The binder, a nanobody, covers a mostly helical surface of a GatB/YqeY domain-containing protein from Lactobacillales. Leucines and a tyrosine form a hydrophobic patch there, alongside lysines, glutamates and glutamines, and loop residues complete the site.

Target sequence: MKAKDKESLAVLRMLKAALQNDQISKGNELSEDEELTVLSREMKQRRESLAEFKDAGREDLVEQTEAAMNLVGNYLPQQLSVNELKAIIQEAITKVDAKSMKDFGKVMGVVVPLTKGKADGNEVNRLVKELLNA

Starting nanobody: QVQLQESGGGLVQAGGSLRLSCAASGNPFFLLRSGWYRQAPGKEREFVAAISLLDNTKYADSVKGRFTISRDNAKNTVYLQMNSLKPEDTAVYYCASLRNDYWGQGTQVTVSS

Backbone model:
Amino acid sequence: MKAKDKESLAVLRMLKAALQNDQISKGNELSEDEELTVLSREMKQRRESLAEFKDAGREDLVEQTEAAMNLVGNYLPQQLSVNELKAIIQEAITKVDAKSMKDFGKVMGVVVPLTKGKADGNEVNRLVKELLNA
Amino acid sequence: QVQLQESGGGLVQAGGSLRLSCAASGNPFFLLRSGWYRQAPGKEREFVAAISLLDNTKYADSVKGRFTISRDNAKNTVYLQMNSLKPEDTAVYYCASLRNDYWGQGTQVTVSS
């Protein structure tokens, strides 16, 4: 077994364990959206660890974390471009007849299911605010 | 870029068996939920079988007990074992990533009476 195959299998085992834990807590099979929530959480945790390792100067852990994030990314859907994301947000704004930031929650309720796993949640949040204030 | 490639189709007598393979390339571990669909001439594409990363499987009623979906993660390949084939199973079979709308080009299965 080559070293790259061992790392890939380790990431696969970690992802399966994370999915299994949430399935056990639910008491039933996860929906597709729930699977995406688990994978996005694993990616977010690694993104946060990466920032900490960079701040600490731990390049060995930076490299390990980046490699794991690349492997986890293979299980996420193709990411939305900025233009695609803006289009989804604008359609949501129209659908709920949003007028201002007072309607932020209503817009997010439509946008989140459509973008889960396909965009960075911080970027989605920022773009919704931007388009509502336009 | 992800590509899905089906193989294993062909002509078979009723009652026979075929095994289809779907190999993923590009990003070989993206197959969180994978499945098979089929489309007969003049009909809409219909669901056949699906498998999750946790090996949960689902089957269309028309194929339960005859078809088995499986996966080999080391080869990034999803399989469809088709037994007790009937003429109504004749179709182009497509492998798909059920979450991401990635589709293979299809492989023809023809079951003669």
């Amino acid at each position: 077994m080559k070293a790259k195959d061992k790392e890939s299998l380790a990431v696969l085992r970690m992802l399966k364990a994370a999915l299994q834990n949430d399935q056990i807590s639910k008491g039933n099979e996860l929906s597709e959206d729930e699977e995406l929530t688990v994978l996005s959480r694993e990616m977010k945790q690694r993104r946060e660890s990466l920032a900490e390792f960079k701040d600490a100067g731990r390049e060995d852990l930076v490299e390990q974390t980046e490699a794991a994030m690349n492997l986890v990314g293979n299980y996420l859907p193709q990411q939305l471009s900025v233009n695609e994301l803006k289009a989804i947000i604008q359609e949501a704004i129209t659908k709920v007849d949003a007028k201002s930031m007072k309607d932020f929650g209503k817009v997010m309720g439509v946008v989140v299911p459509l973008t889960k796993g396909k965009a960075d949640g911080n970027e989605v949040n920022r773009l919704v605010k931007e388009l509502l204030n336009a | 870029q992800v590509q899905l490639q089906e193989s294993g189709g062909g002509l078979v007598q009723a009652g026979g068996s075929l095994r289809l393979s779907c190999a993923a390339s590009g990003n070989p571990f993206f197959l969180l939920r994978s499945g098979w669909y089929r489309q007969a001439p003049g009909k809409e594409r219909e669901f056949v079988a699906a498998i999750s990363l946790l090996d949960n499987t689902k089957y269309a009623d028309s194929v339960k007990g005859r078809f088995t979906i499986s996966r080999d993660n080391a080869k990034n390949t999803v399989y469809l074992q088709m037994n007790s084939l009937k003429p109504e199973d004749t179709a182009v079979y497509y492998c798909a990533s059920l979450r991401n709308d990635y589709w293979g080009q299809g492989t023809q299965v023809t079951v003669s009476s």

All structures and binding effects here are computed rather than measured, so they may be mistaken. Residues are numbered sequentially along each chain, not by an antibody scheme. Each variant is compared with the parent sequence, the best design so far, and its mutations are kept only if it does better.

## Variant 1

What does L53Y+L54E, in CDR2, do to the starting design?

Prediction: The pair is predicted to impair binding. Binder L53 lies against target L12, K16, L19 and Y75, and binder L54 against K16, L19 and Q20. No reliable pose emerges for the variant, but the hydrophobic surface around L19 may tolerate a larger ring or a charge poorly.

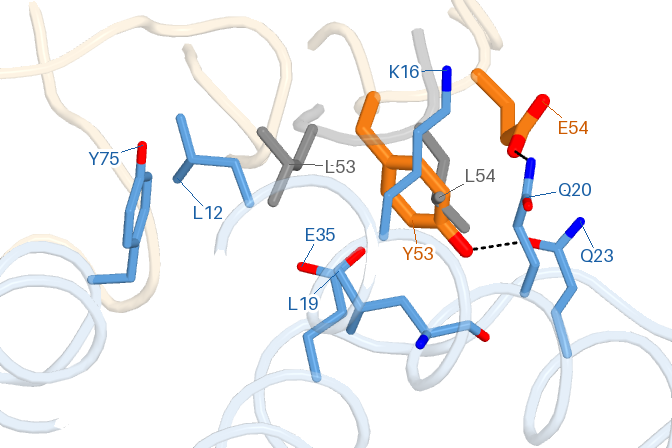
L53Y+L54E near target K16, L19 and Y75, with old side chains gray, new ones orange and target residues blue. Dashes in these pictures mark polar contacts in a single prediction; the discussion ignores those that don't recur across predictions.

## Variant 2

How does F29L+R33G+S52N fare?

Prediction: It is a poorer predicted binder, with no dependable placement. The mutations remove binder F29's ring from target S8 and Y75, and binder R33's salt bridge to target E35. Binder S52 only grazes E35. Their separate effects are unresolved.

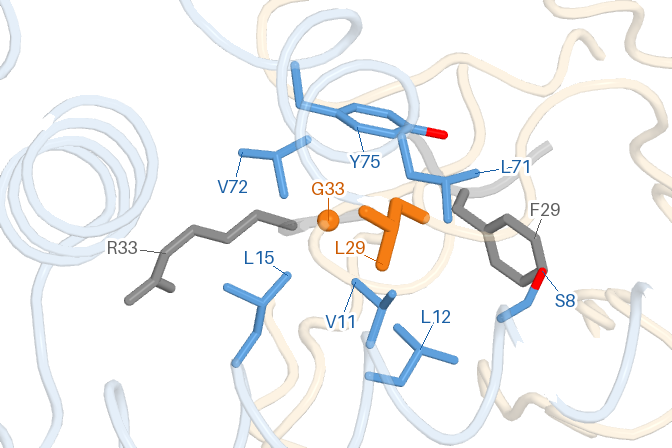
F29L+R33G, with target S8, L12 and Y75.

## Variant 3

What happens with L53V alone?

Prediction: Binding is predicted to be impaired. Valine still touches target L19 but loses L12, K16 and Y75, and binder R33 loses its hydrogen bond to the target L30 backbone. Both side chains are hydrophobic, so leucine's longer reach probably matters.

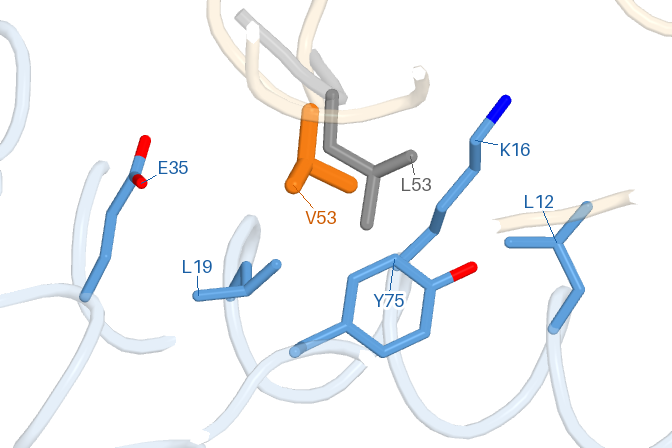
L53V among target L12, K16, L19 and Y75.

## Variant 4

How does R33D+L53F+N100R compare with the parent sequence?

Prediction: It is a far poorer predicted binder, and its pose is uncertain. Aspartate puts a negative charge where binder R33 meets target E32 and E35, which plausibly causes repulsion. The larger ring at binder position 53 may contribute, as may the replacement of N100, which has no steady target contact.

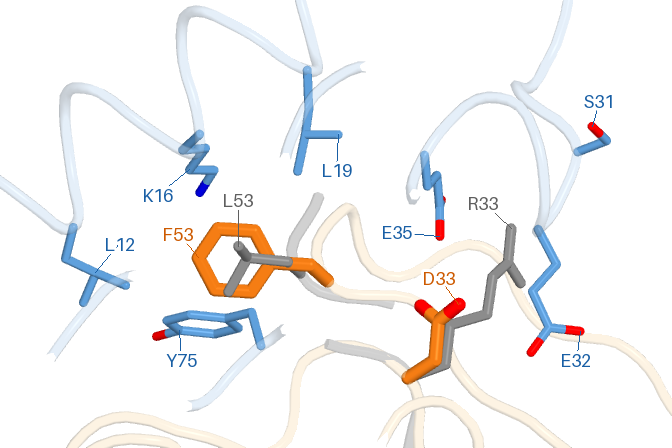
R33D+L53F, with target L19, E32, E35 and Y75.

## Variant 5

What does R33G do by itself?

Prediction: This mutation is predicted to impair binding. Glycine has no side chain to rest on target E32 or pair with E35. No clear pose results, but the single change suggests that the arginine helps anchor CDR1.

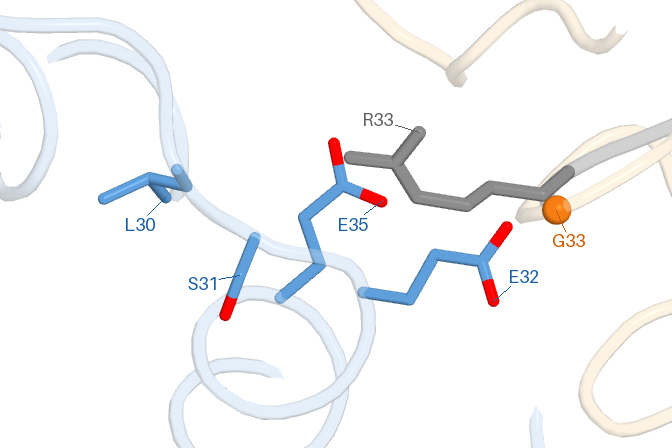
R33G beside target L30, E32 and E35.

## Variant 6

What follows from R99F+D101E in CDR3?

Prediction: The pair is predicted to improve binding and enters the parent sequence. Binder F99 loses R99's backbone hydrogen bond to target E32, but extends its packing from E32 and L36 to E35, L39 and P77. Binder E101 reaches target P77 and hydrogen-bonds to the Q78 backbone, whereas D101 has no lasting contact.

The pose also shifts. Binder L53 trades target L12 for L39 and a backbone hydrogen bond to E35, and binder L98 meets target Y75. Binder F29 and R33 let go of target S8 and L30, respectively. A ring likely suits the target's leucines and proline, though either mutation could drive the gain.

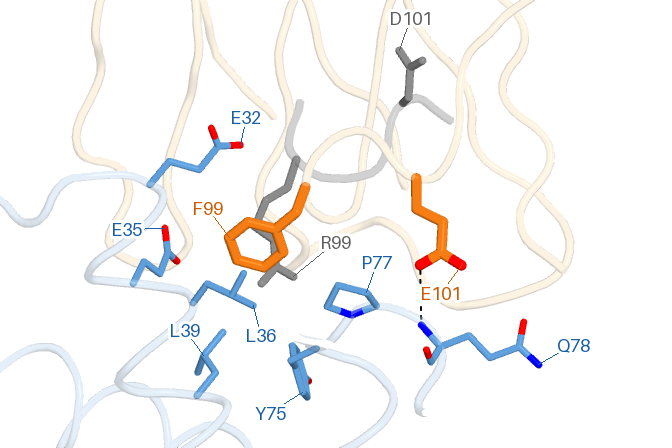
R99F+D101E with target L36, L39, P77 and Q78.

## Variant 7

How does F99M affect the new parent sequence?

Prediction: The result is a poorer predicted binder. Methionine retains only target E32 and L36. The pose moves, binder L53 loses target E35 and L39, and binder E101 loses its hydrogen bond to target Q78. A flexible chain seems to fill this site less well than a flat ring.

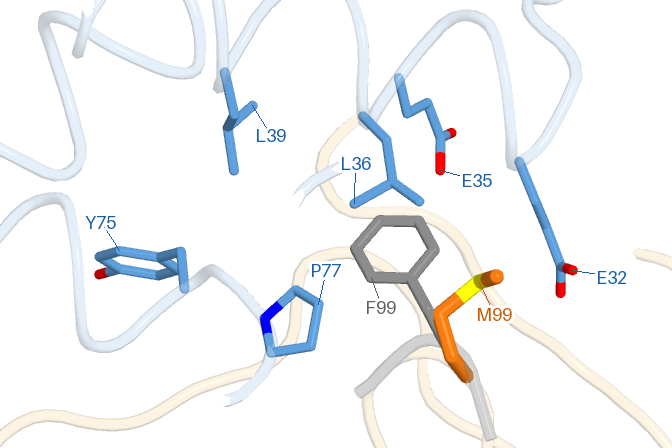
F99M near target E32, L36, L39 and P77.

## Variant 8

What is the effect of L32I+L54F?

Prediction: These mutations are predicted to impair binding severely. In the parent sequence, binder L32 now rests on target Y75, and binder L54 on K16, L19 and Q20. Both positions stay hydrophobic, so shape may be the problem, but there is no trustworthy pose to confirm it.

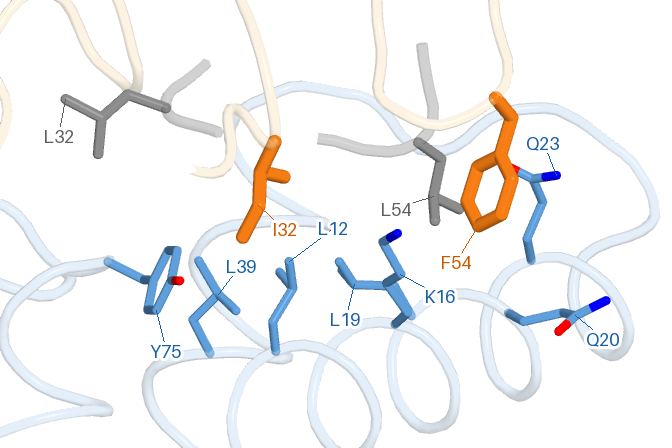
L32I+L54F with target K16, L19, Q20 and Y75.

## Variant 9

What does S52W+T57N do in CDR2?

Prediction: It makes a much poorer predicted binder, without a settled pose. Binder S52 and T57 only brush target E35 and E29, respectively, so lost contacts explain little. Tryptophan may be too large for the serine's space.

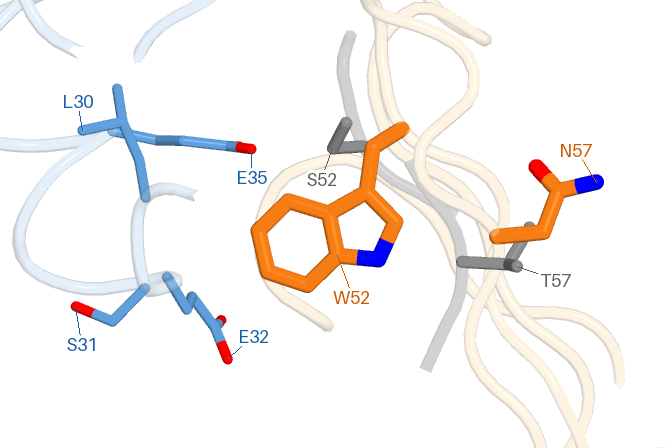
S52W+T57N near target L30, E32 and E35.

## Variant 10

How does L53M+L54F+F99M turn out?

Prediction: It is predicted to impair binding greatly, and its placement is unclear. Both binder leucines over target L19 change, as does the ring over target L36 and L39. F99M is already unfavorable alone, and the CDR2 mutations probably add to the cost.

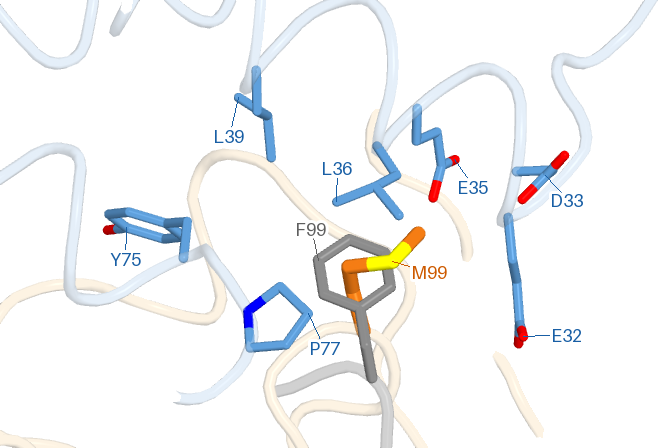
F99M, with target E32, L36, L39 and P77.

## Variant 11

What happens when R33H+N56H introduces histidines?

Prediction: The variant is a far poorer predicted binder. Binder H56 preserves N56's contacts with target Q23 and E29. Binder H33, however, offers only a hydrogen bond to target E35, where R33 now forms salt bridges with E32 and E35. Binder L53 also loses target E35 and L39. Histidine is shorter than arginine and mostly neutral, making R33H the likelier cause.

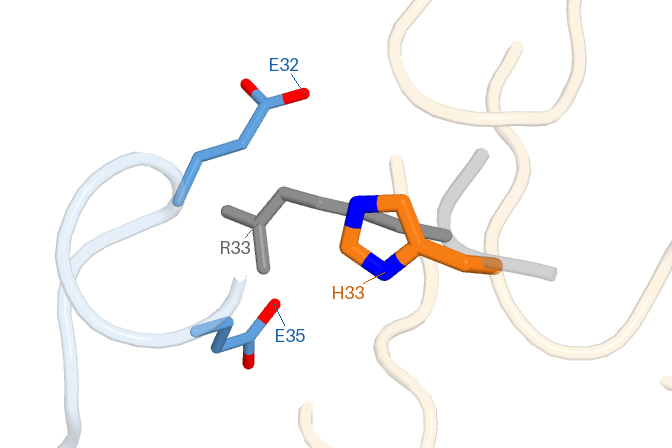
R33H beside target E32 and E35.

## Variant 12

Where does R33L+L53F+F99K leave the design?

Prediction: Binding is predicted to be sharply impaired, and no convincing pose is found. The binder loses the charge facing target E32 and E35, adds bulk near target L19, and puts lysine where a ring covers target L36 and L39. Any of these could contribute.

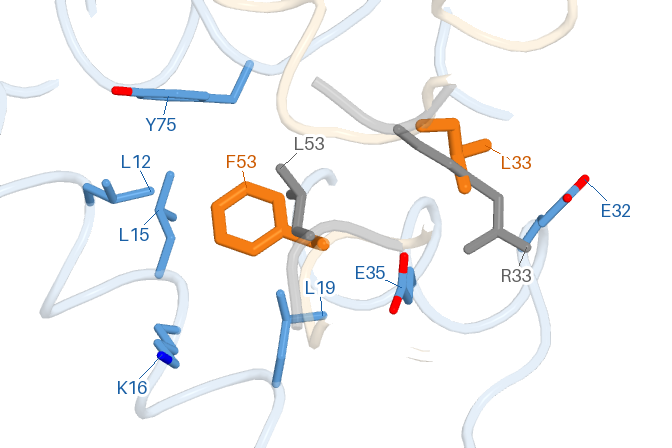
R33L+L53F with target L19, E32, E35 and Y75.

## Variant 13

What does L31D do in CDR1?

Prediction: It is predicted to improve binding and is carried forward. Binder L31 hardly reaches target Y75, whereas D31 lies against target K16 and forms a salt bridge with it. Binder L53 also gains contact with K16. The benefit probably comes from turning an underused hydrophobic residue into a partner for a nearby charge.

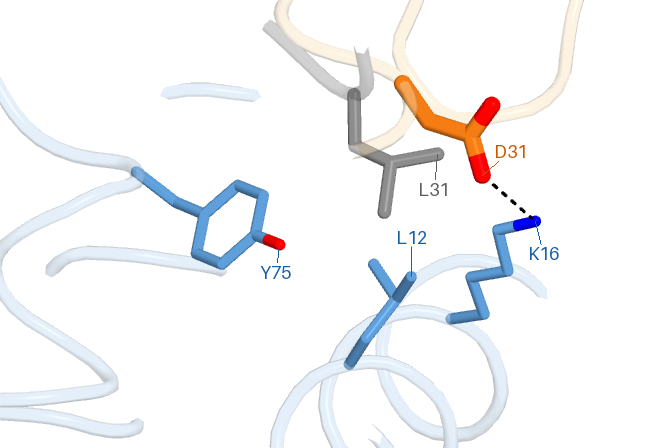
L31D with target L12, K16 and Y75.

## Variant 14

How does L32V+L98A+N100Q compare?

Prediction: It is a better predicted binder and becomes the parent sequence. Binder V32 stays on target Y75. Binder A98 gives up packing against target Y75 and L76 and merely skims that region, while binder Q100 just reaches target E32. Binder F29 gains target L71. Smaller side chains may let the loops settle, but the contacts do not clearly explain the gain.

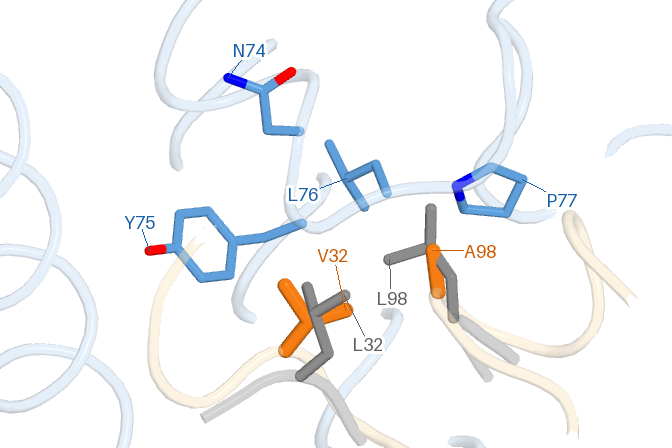
L32V+L98A near target N74, Y75, L76 and P77.

## Variant 15

What comes of F99Y+E101D?

Prediction: The pair is predicted to impair binding strongly. Binder Y99 keeps most of the ring's packing and hydrogen-bonds to target E35, and binder D101 retains target P77 and Q78. Elsewhere, binder F29 leaves target L71, and binder F30 and L53 lose their backbone hydrogen bonds to target Y75 and E35. The new hydroxyl may compete for E35, or the shorter acid may pull on the interface.

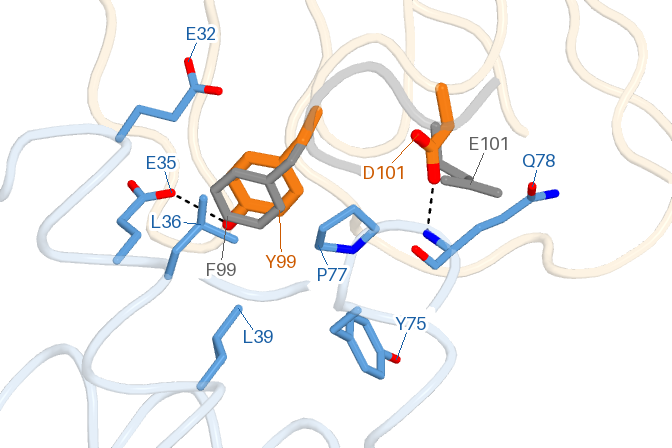
F99Y+E101D with target E35, L36, P77 and Q78.

## Variant 16

What is the effect of T57I?

Prediction: Predicted binding is essentially unchanged, and the parent sequence keeps T57. Either side chain makes only glancing contact with target E29, so added hydrophobicity probably has little to act on.

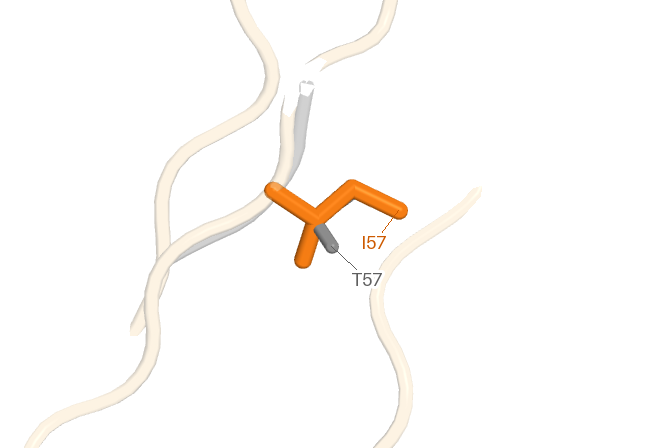
T57I, with no target residue close enough to be drawn.

## Variant 17

How does L53F+N56G fare?

Prediction: This is a poorer predicted binder. Binder F53 gains target L15 but loses L12 and L39, and binder G56 cannot make N56's hydrogen bond to target Q23. Binder F29 also loses target L71 and N74, and binder D31 loses L12. The ring's fit and the missing hydrogen bond may both matter.

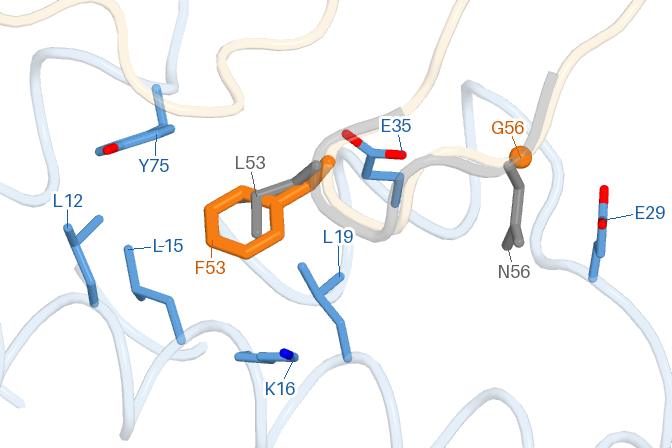
L53F+N56G with target L15, K16, L19, E29 and Y75.

## What this target wants

The best design is variant 14, which carries L31D+L32V+L98A+R99F+N100Q+D101E and is a far better predicted binder than the start, with a confidently modelled interface.

Final sequence: QVQLQESGGGLVQAGGSLRLSCAASGNPFFDVRSGWYRQAPGKEREFVAAISLLDNTKYADSVKGRFTISRDNAKNTVYLQMNSLKPEDTAVYYCASAFQEYWGQGTQVTVSS

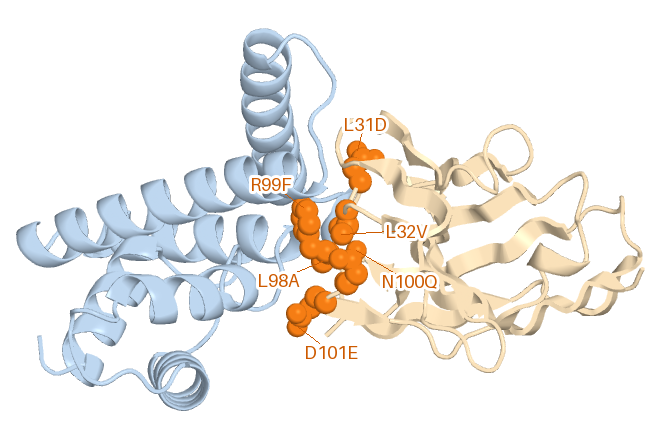
The final complex, with the target pale blue, the binder pale orange and side chains that differ from the start as orange spheres.

The predictions favor a closely fitted hydrophobic center. Binder L53 and L54 cover the area around target L19, binder F99 spans target L36, L39 and P77, and binder F29 and V32 meet target Y75. Binder F30, never varied, covers target A3, K4 and L9.

Around that center, they favor matched polar partners: arginine at binder position 33 for target E32 and E35, and aspartate at 31 for target K16. Binder N56 and E101 supply hydrogen bonds to target Q23 and the Q78 backbone, though neither is tested alone. Likewise, binder V32, A98 and Q100 are supported only as a group.

The predictions argue against removing the charge of binder R33, shortening L53 or exchanging the F99 ring for methionine. Aromatic residues at binder positions 52 to 54 and tyrosine or lysine at 99 also look unfavorable, although that evidence comes only from combined mutations.